# Editing an antibody Fv against a DUF4325 domain-containing protein from Neisseriales

Target sequence: MVTISVASKVKEAYTYENGRTVFNAINNEFEKGNDVELSFDGFTVIPSSFANGCFVVLLEKYGFDRIKQNLKIIHSTKQINQMIKSRLEFENVRINQM

Starting Fv, with heavy and light chains each numbered sequentially: VH: QVQLQESGPGLVAPSQSLSITCTVSGFSLTLYSVNWVRQPPGKGLEWLGMIFLDGDSSYNSALKSRLSISKDNSKSQVFLKMNSLHTDDTARYYCARNLDRALDYWGQGTTLTVSS VL: DIVLTQSPASLSASVGETVTITCRASGNINGKLAWYQQKQGKSPQLLVYYASKLADGVPSRFSGSGSGTQYSLKINSLQPEDFGSYYCQHGRKGTITFGGGTKLEIK

In silico complex, binder last:
Amino acid sequence: MVTISVASKVKEAYTYENGRTVFNAINNEFEKGNDVELSFDGFTVIPSSFANGCFVVLLEKYGFDRIKQNLKIIHSTKQINQMIKSRLEFENVRINQM
Amino acid sequence: QVQLQESGPGLVAPSQSLSITCTVSGFSLTLYSVNWVRQPPGKGLEWLGMIFLDGDSSYNSALKSRLSISKDNSKSQVFLKMNSLHTDDTARYYCARNLDRALDYWGQGTTLTVSS
Amino acid sequence: DIVLTQSPASLSASVGETVTITCRASGNINGKLAWYQQKQGKSPQLLVYYASKLADGVPSRFSGSGSGTQYSLKINSLQPEDFGSYYCQHGRKGTITFGGGTKLEIK
């Protein structure tokens, strides 16, 4: 289990590109065989653009079950958790209909 | 669809350097890392190293001092360089896509012969 | 460092038989094992990942099993196209390790 701080990887958690920067960090640990704790300490909200660049890309590559088992969100807020959950659940339904 | 293809010099002399290019299509090097694997004639598979999405690399510890892996995302190319070649480096060299620590797609391989 | 030991090193069998190839890890790998088939003169092809999940397009006569340090690849009702070499593989800490291989030959 490796802890990644979002604040250590990006100054802001707004853009799709900010999301991809955090995605790259998570992905590198997954490829090393580590589970990830992702800390949102220092942030209270994220927009869908960040969630798309980080979590939707992870879902498309690894699938929903892999993310549920191997990625934990810590030091988060209700808004952040809900944004992540809603984006992943919506995209998971779309992917499974393909 | 997903394809990887290796291209290399075929024949090189001892003590020279090897440069092999893996050209990929059907996927992005910004989303998948790539591994290098070799197979000496009649022998098993030997992992050489991999390049991560951010351009960092990991190497087989026995070969690390002689290996360098790099990539160009815009050209969809991954590069293997190996210095100080020996005849023992004669092998078929493969690149392979990494998915969740398995190698789901492989190139056809390119043969390197190290001979005087 | 994880070492993978495959057995047997070679195996002869007839079409229609069921064969089992084993892979033993030097430490617990928690089911994080892949199997590959390599036909003569061809590239390896992924058969199984996460010990038991079949890769796309792999016939259902192939199955993987195991946990901890002990893993198996089973081929039911062996077909002529199934002989070749088989390798197990594990990846951890940014490195990849292959087993020594098992050569499956037709009787």

All structures here were predicted, and every outcome was computed from them rather than measured.

## 1. Heavy F52Q, N98H and R101D

With heavy F52Q, N98H and R101D, the modelled interface deteriorated. In the parent, here the starting Fv, heavy F52 lay against target N28, E31 and K32, and heavy N98 grazed target E31. Heavy R101 hydrogen-bonded to the target F30 backbone, though near the like-charged target R66. The mutant could not be placed reliably, and no single edit could be blamed.

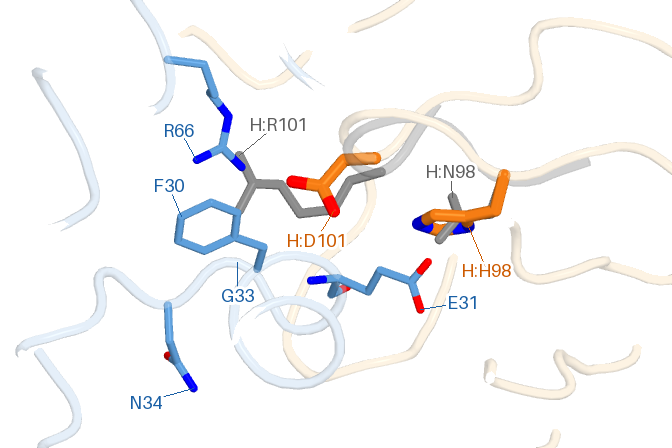
Heavy R101D and N98H near target F30, E31 and R66, with old side chains gray, new ones orange and target residues blue. The close-ups each come from a single predicted structure, whose polar contacts are dashed; some don't hold up in repeat predictions, and the text doesn't count them.

## 2. Heavy F52I, N98R and L99E

Combining heavy F52I, N98R and L99E made the modelled interface deteriorate. The edits removed the CDR-H2 aromatic ring and put two charges into CDR-H3, one replacing the leucine that rested against target K61. No dependable pose emerged to separate their effects.

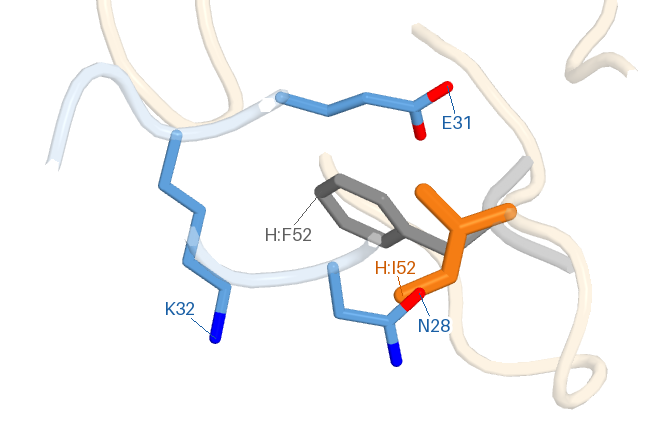
Heavy F52I laid onto the parent's pose, beside target N28, E31 and K32.

## 3. Heavy T30F

The single edit heavy T30F caused the modelled interface to deteriorate. This CDR-H1 threonine had hydrogen-bonded to target R20 through both backbone and side chain. Phenylalanine lacks the hydroxyl and is much larger, either of which may explain the uncertain placement.

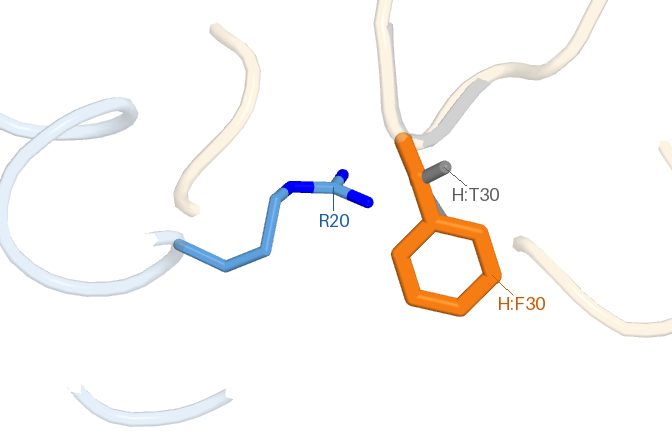
Heavy T30F laid onto the parent's pose, beside target R20.

## 4. Heavy L53Y

After heavy L53Y, the modelled interface deteriorated. The CDR-H2 leucine had nestled against F23 and N27 on a target helix. Tyrosine may have been too bulky there, although no trustworthy pose was available to confirm it.

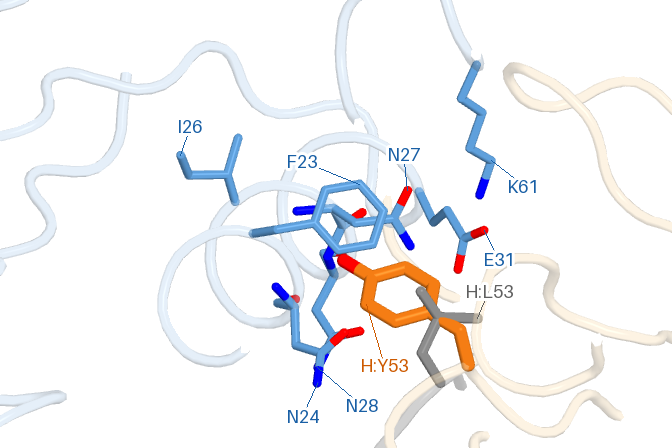
Heavy L53Y laid onto the parent's pose, near target F23, N27 and N28.

## 5. Heavy F52E and D100E

Heavy F52E was paired with D100E, and the modelled interface deteriorated. Heavy D100 had touched target Y62 and formed a salt bridge with target R66. Glutamate kept that charge on a longer arm, while position 52 traded its ring for an acid near target E31. The complex was left unresolved.

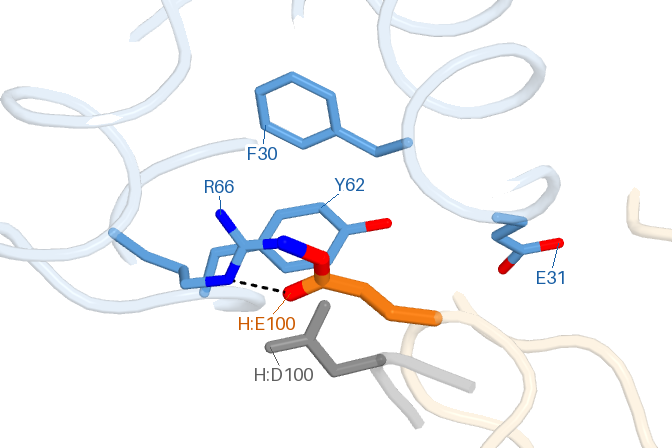
Heavy D100E near target Y62 and R66.

## 6. Heavy D54T and light R92W

In the mutant carrying heavy D54T and light R92W, the modelled interface deteriorated. Heavy D54 had hydrogen-bonded to target N28, whereas light R92, in CDR-L3, only brushed target K32. Losing that bond or adding a bulky ring could account for the lack of a settled pose.

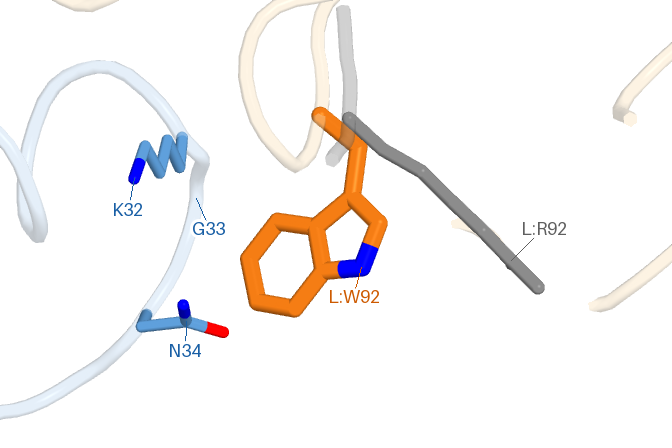
Light R92W laid onto the parent's pose, near target K32, G33 and N34.

## 7. Heavy S33N, L53R and D100N

Heavy S33N, L53R and D100N together led the modelled interface to deteriorate. They altered the serine bonded to target E31, the leucine against target F23 and N27, and the aspartate paired with target R66. With three contacts disturbed and no reliable pose, the cause remained open.

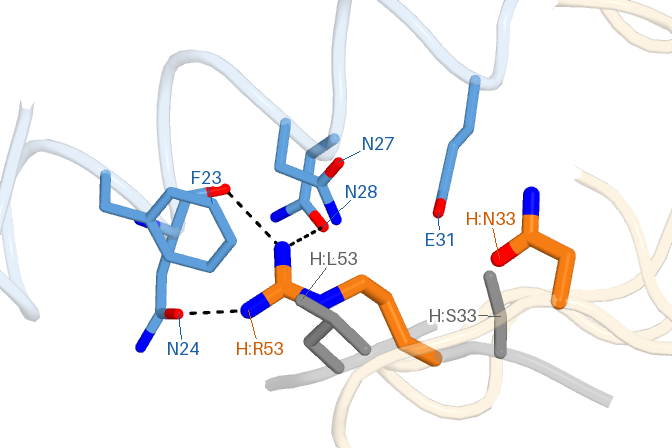
Heavy L53R and S33N near target F23, N27 and E31.

## 8. Heavy M50E and F52L

When heavy M50E accompanied F52L, the modelled interface deteriorated. Heavy M50 had just reached target E31, so glutamate may have introduced repulsion. Leucine kept position 52 hydrophobic but lacked the flat face that had met the target helix. The mutant's position was uncertain.

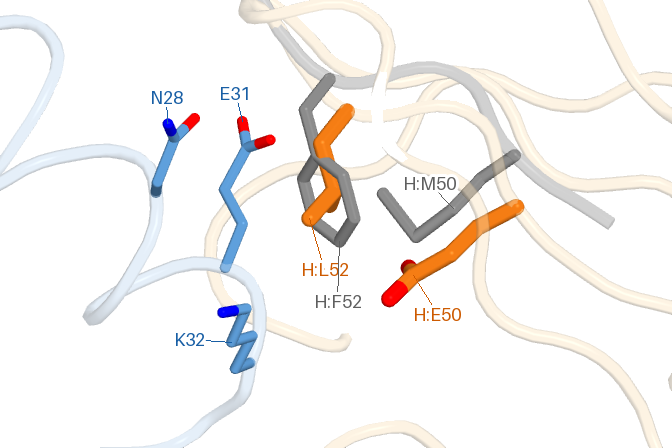
Heavy F52L and M50E near target N28, E31 and K32.

## 9. Heavy L53I, N98G and light K93S

Under heavy L53I, heavy N98G and light K93S, the modelled interface deteriorated. Light K93 had bonded to target K32 backbone to backbone, which serine could in principle also do. Isoleucine reshaped the contact with target F23 and N27, and glycine may have loosened CDR-H3, but no credible pose tested these ideas.

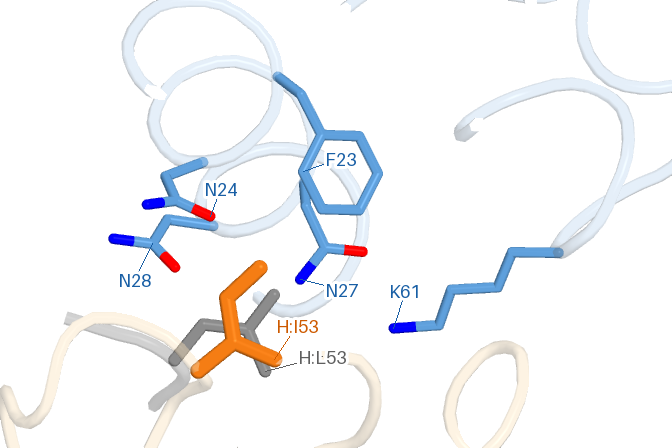
Heavy L53I laid onto the parent's pose, near target F23 and N27.

## 10. Heavy L53T, N98I and light K32P

Introducing heavy L53T, heavy N98I and light K32P made the modelled interface deteriorate. Threonine shortened the side chain facing target F23 and N27. The other positions had only skimmed target E31 and G33, respectively, though isoleucine removed a polar group and proline may have distorted CDR-L1. Placement was again unreliable.

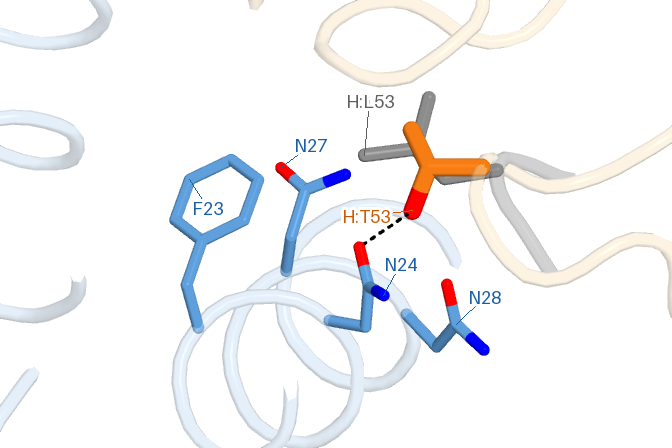
Heavy L53T near target F23, N27 and N28.

## 11. Heavy L53T and D100N

With heavy L53T and D100N, the modelled interface improved greatly, and this mutant became the parent. The pose shifted. Heavy T53 gave up leucine's contacts with target F23 and N27 to hydrogen-bond to target N28 and lie against E31. Heavy N100 lost the salt bridge to target R66 but stayed against Y62 and hydrogen-bonded to the target's F30 backbone, E31 and N70.

Heavy T30 released target R20, while heavy L31 gained a bond to target N27 and heavy S33 exchanged its bond to target E31 for backbone-mediated ones. Small, neutral polar groups apparently suited this surface. Both edits had appeared separately in mutants that deteriorated, so their context mattered.

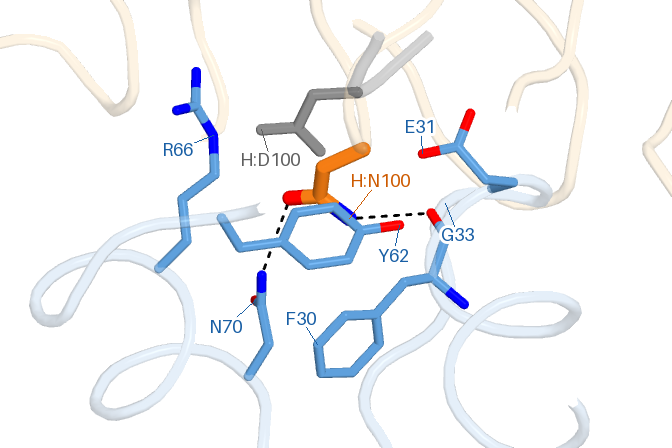
Heavy D100N among target F30, E31, Y62, R66 and N70.

## 12. Heavy F52E, N98H and light Y49D

Heavy F52E, heavy N98H and light Y49D made the modelled interface deteriorate sharply. In the new parent, heavy F52 lay against target K32, heavy N98 hydrogen-bonded to target E31, and the framework residue light Y49 touched target R66. Acids might have complemented those two basic residues, yet no convincing pose formed.

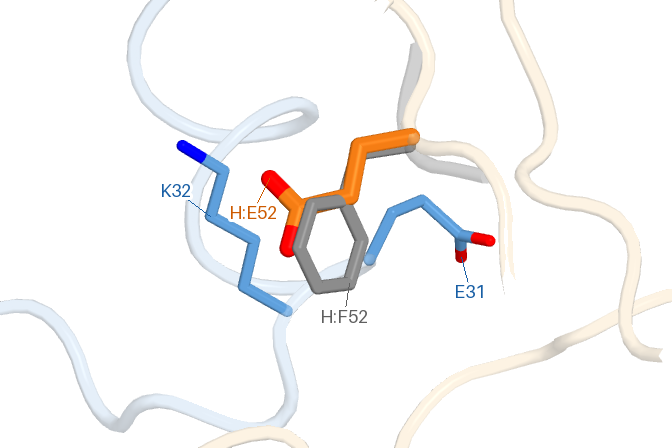
Heavy F52E laid onto the parent's pose, beside target E31 and K32.

## 13. Heavy Y32R, R101Y and light Y49W

After heavy Y32R, heavy R101Y and light Y49W, the modelled interface deteriorated severely. Heavy Y32 had rested against target K61, where arginine risked repulsion. Heavy R101 had formed a salt bridge with target D35 and hydrogen bonds to G33 and N70, and tryptophan enlarged the ring beside target R66. The unresolved complex singled out no edit.

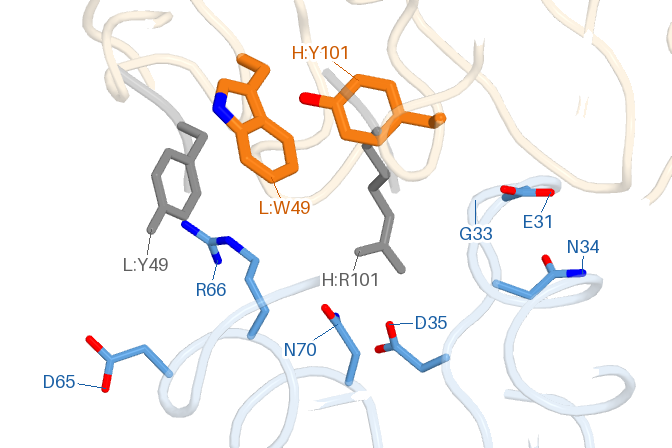
Heavy R101Y and light Y49W near target G33, D35, R66 and N70.

## 14. Heavy L99F, R101D and light G91L

Heavy L99F, heavy R101D and light G91L were combined, and the modelled interface improved, giving a new parent with a shifted pose. Heavy F99 kept leucine's contacts with target K61 and Y62, but not R66. Heavy D101 surrendered arginine's bonds and only grazed the target, while heavy D54 lost a salt bridge to target K32. Light L91 reached target K32 and G33, where glycine had made no lasting contact. This added packing may have outweighed the losses.

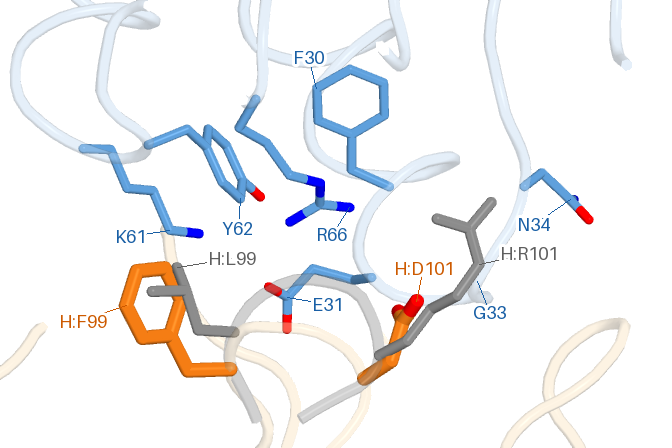
Heavy R101D and L99F near target F30, G33, K61, Y62 and R66.

## 15. Light L91S

Light L91S alone made the modelled interface deteriorate markedly. Serine lost leucine's hold on target K32 and G33. Bonds from heavy T53 to target N28, heavy N98 to target E31, and light K32 to target D35 also disappeared, suggesting that leucine's bulk steadied both chains.

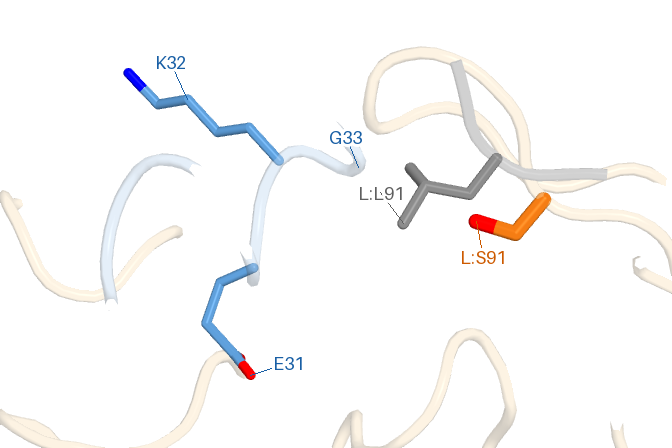
Light L91S near target E31, K32 and G33.

## 16. Heavy F99P

With heavy F99P, the modelled interface deteriorated steeply. Proline left target K61 and Y62 and merely brushed E31. Leucine and phenylalanine had both reached that pair, so the site probably needed a longer hydrophobic side chain, although proline may also have constrained CDR-H3.

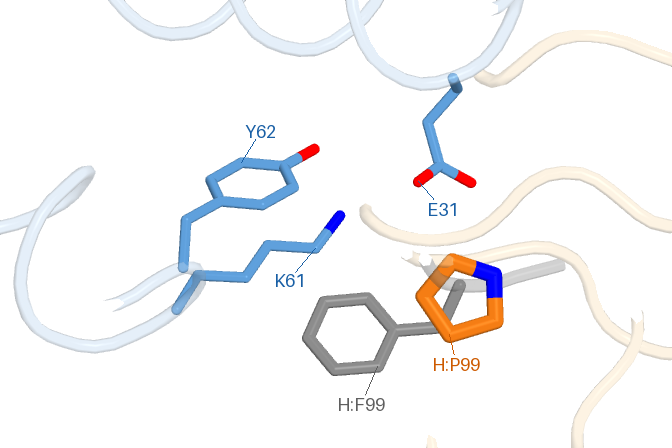
Heavy F99P near target E31, K61 and Y62.

## 17. Heavy F52H

Following heavy F52H, the modelled interface improved, and the edit was kept. Histidine lay against target K32 just as phenylalanine had, so its own contacts did not explain the gain. Heavy M50 newly touched target K32, heavy T53 regained target E31, and heavy S33 bonded to the E31 backbone, although light K32 lost a bond to target G33. A smaller ring may have let its neighbours settle closer.

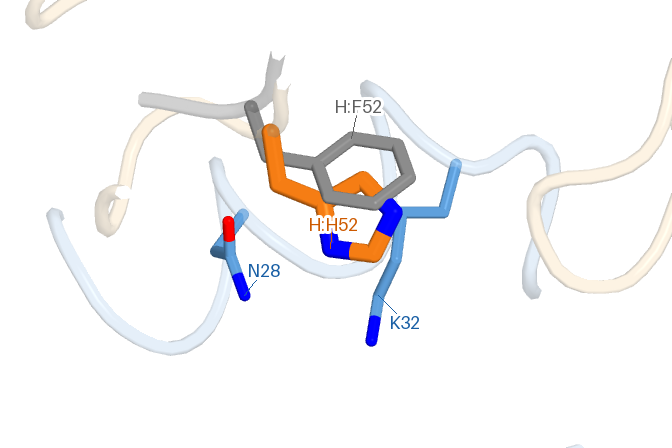
Heavy F52H beside target N28 and K32.

## What the predictions favor

The best design carried heavy F52H, L53T, L99F, D100N and R101D with light G91L. Its modelled interface was confidently predicted and greatly improved over the start.

Final sequence: VH: QVQLQESGPGLVAPSQSLSITCTVSGFSLTLYSVNWVRQPPGKGLEWLGMIHTDGDSSYNSALKSRLSISKDNSKSQVFLKMNSLHTDDTARYYCARNFNDALDYWGQGTTLTVSS VL: DIVLTQSPASLSASVGETVTITCRASGNINGKLAWYQQKQGKSPQLLVYYASKLADGVPSRFSGSGSGTQYSLKINSLQPEDFGSYYCQHLRKGTITFGGGTKLEIK

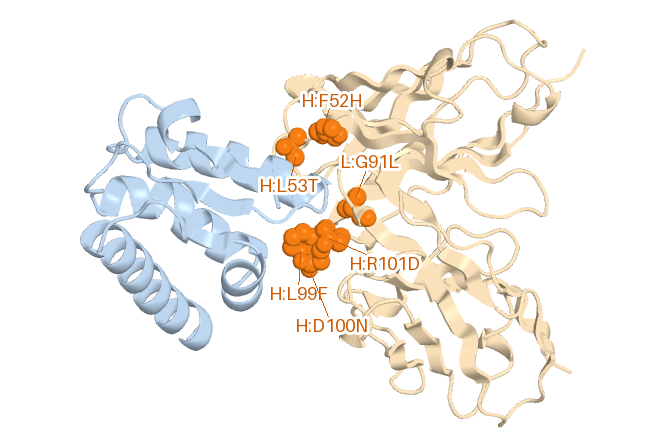
The final complex, with the target pale blue, the binder pale orange and side chains that differ from the start as orange spheres.

The predictions favor small polar side chains at heavy 33, 53, 54 and 98, hydrogen-bonding to target N28 and E31. Beside target K32 they favor a compact ring at heavy 52 and leucine at light 91, with backbone bonds from light K93 and G94. Target K61 and Y62 suit a large hydrophobic residue at heavy 99, with heavy Y32 also against K61. In the final model, target R66 took hydrogen bonds from heavy N100 and light Y50 and a salt bridge from heavy D101, while light K32 paired with target D35.

The clearest edits to avoid are serine at light 91 and proline at heavy 99, along with bulky aromatics at heavy 30 or 53 in the starting pose. Non-aromatic residues at heavy 52 always accompanied deterioration, but none was tried alone.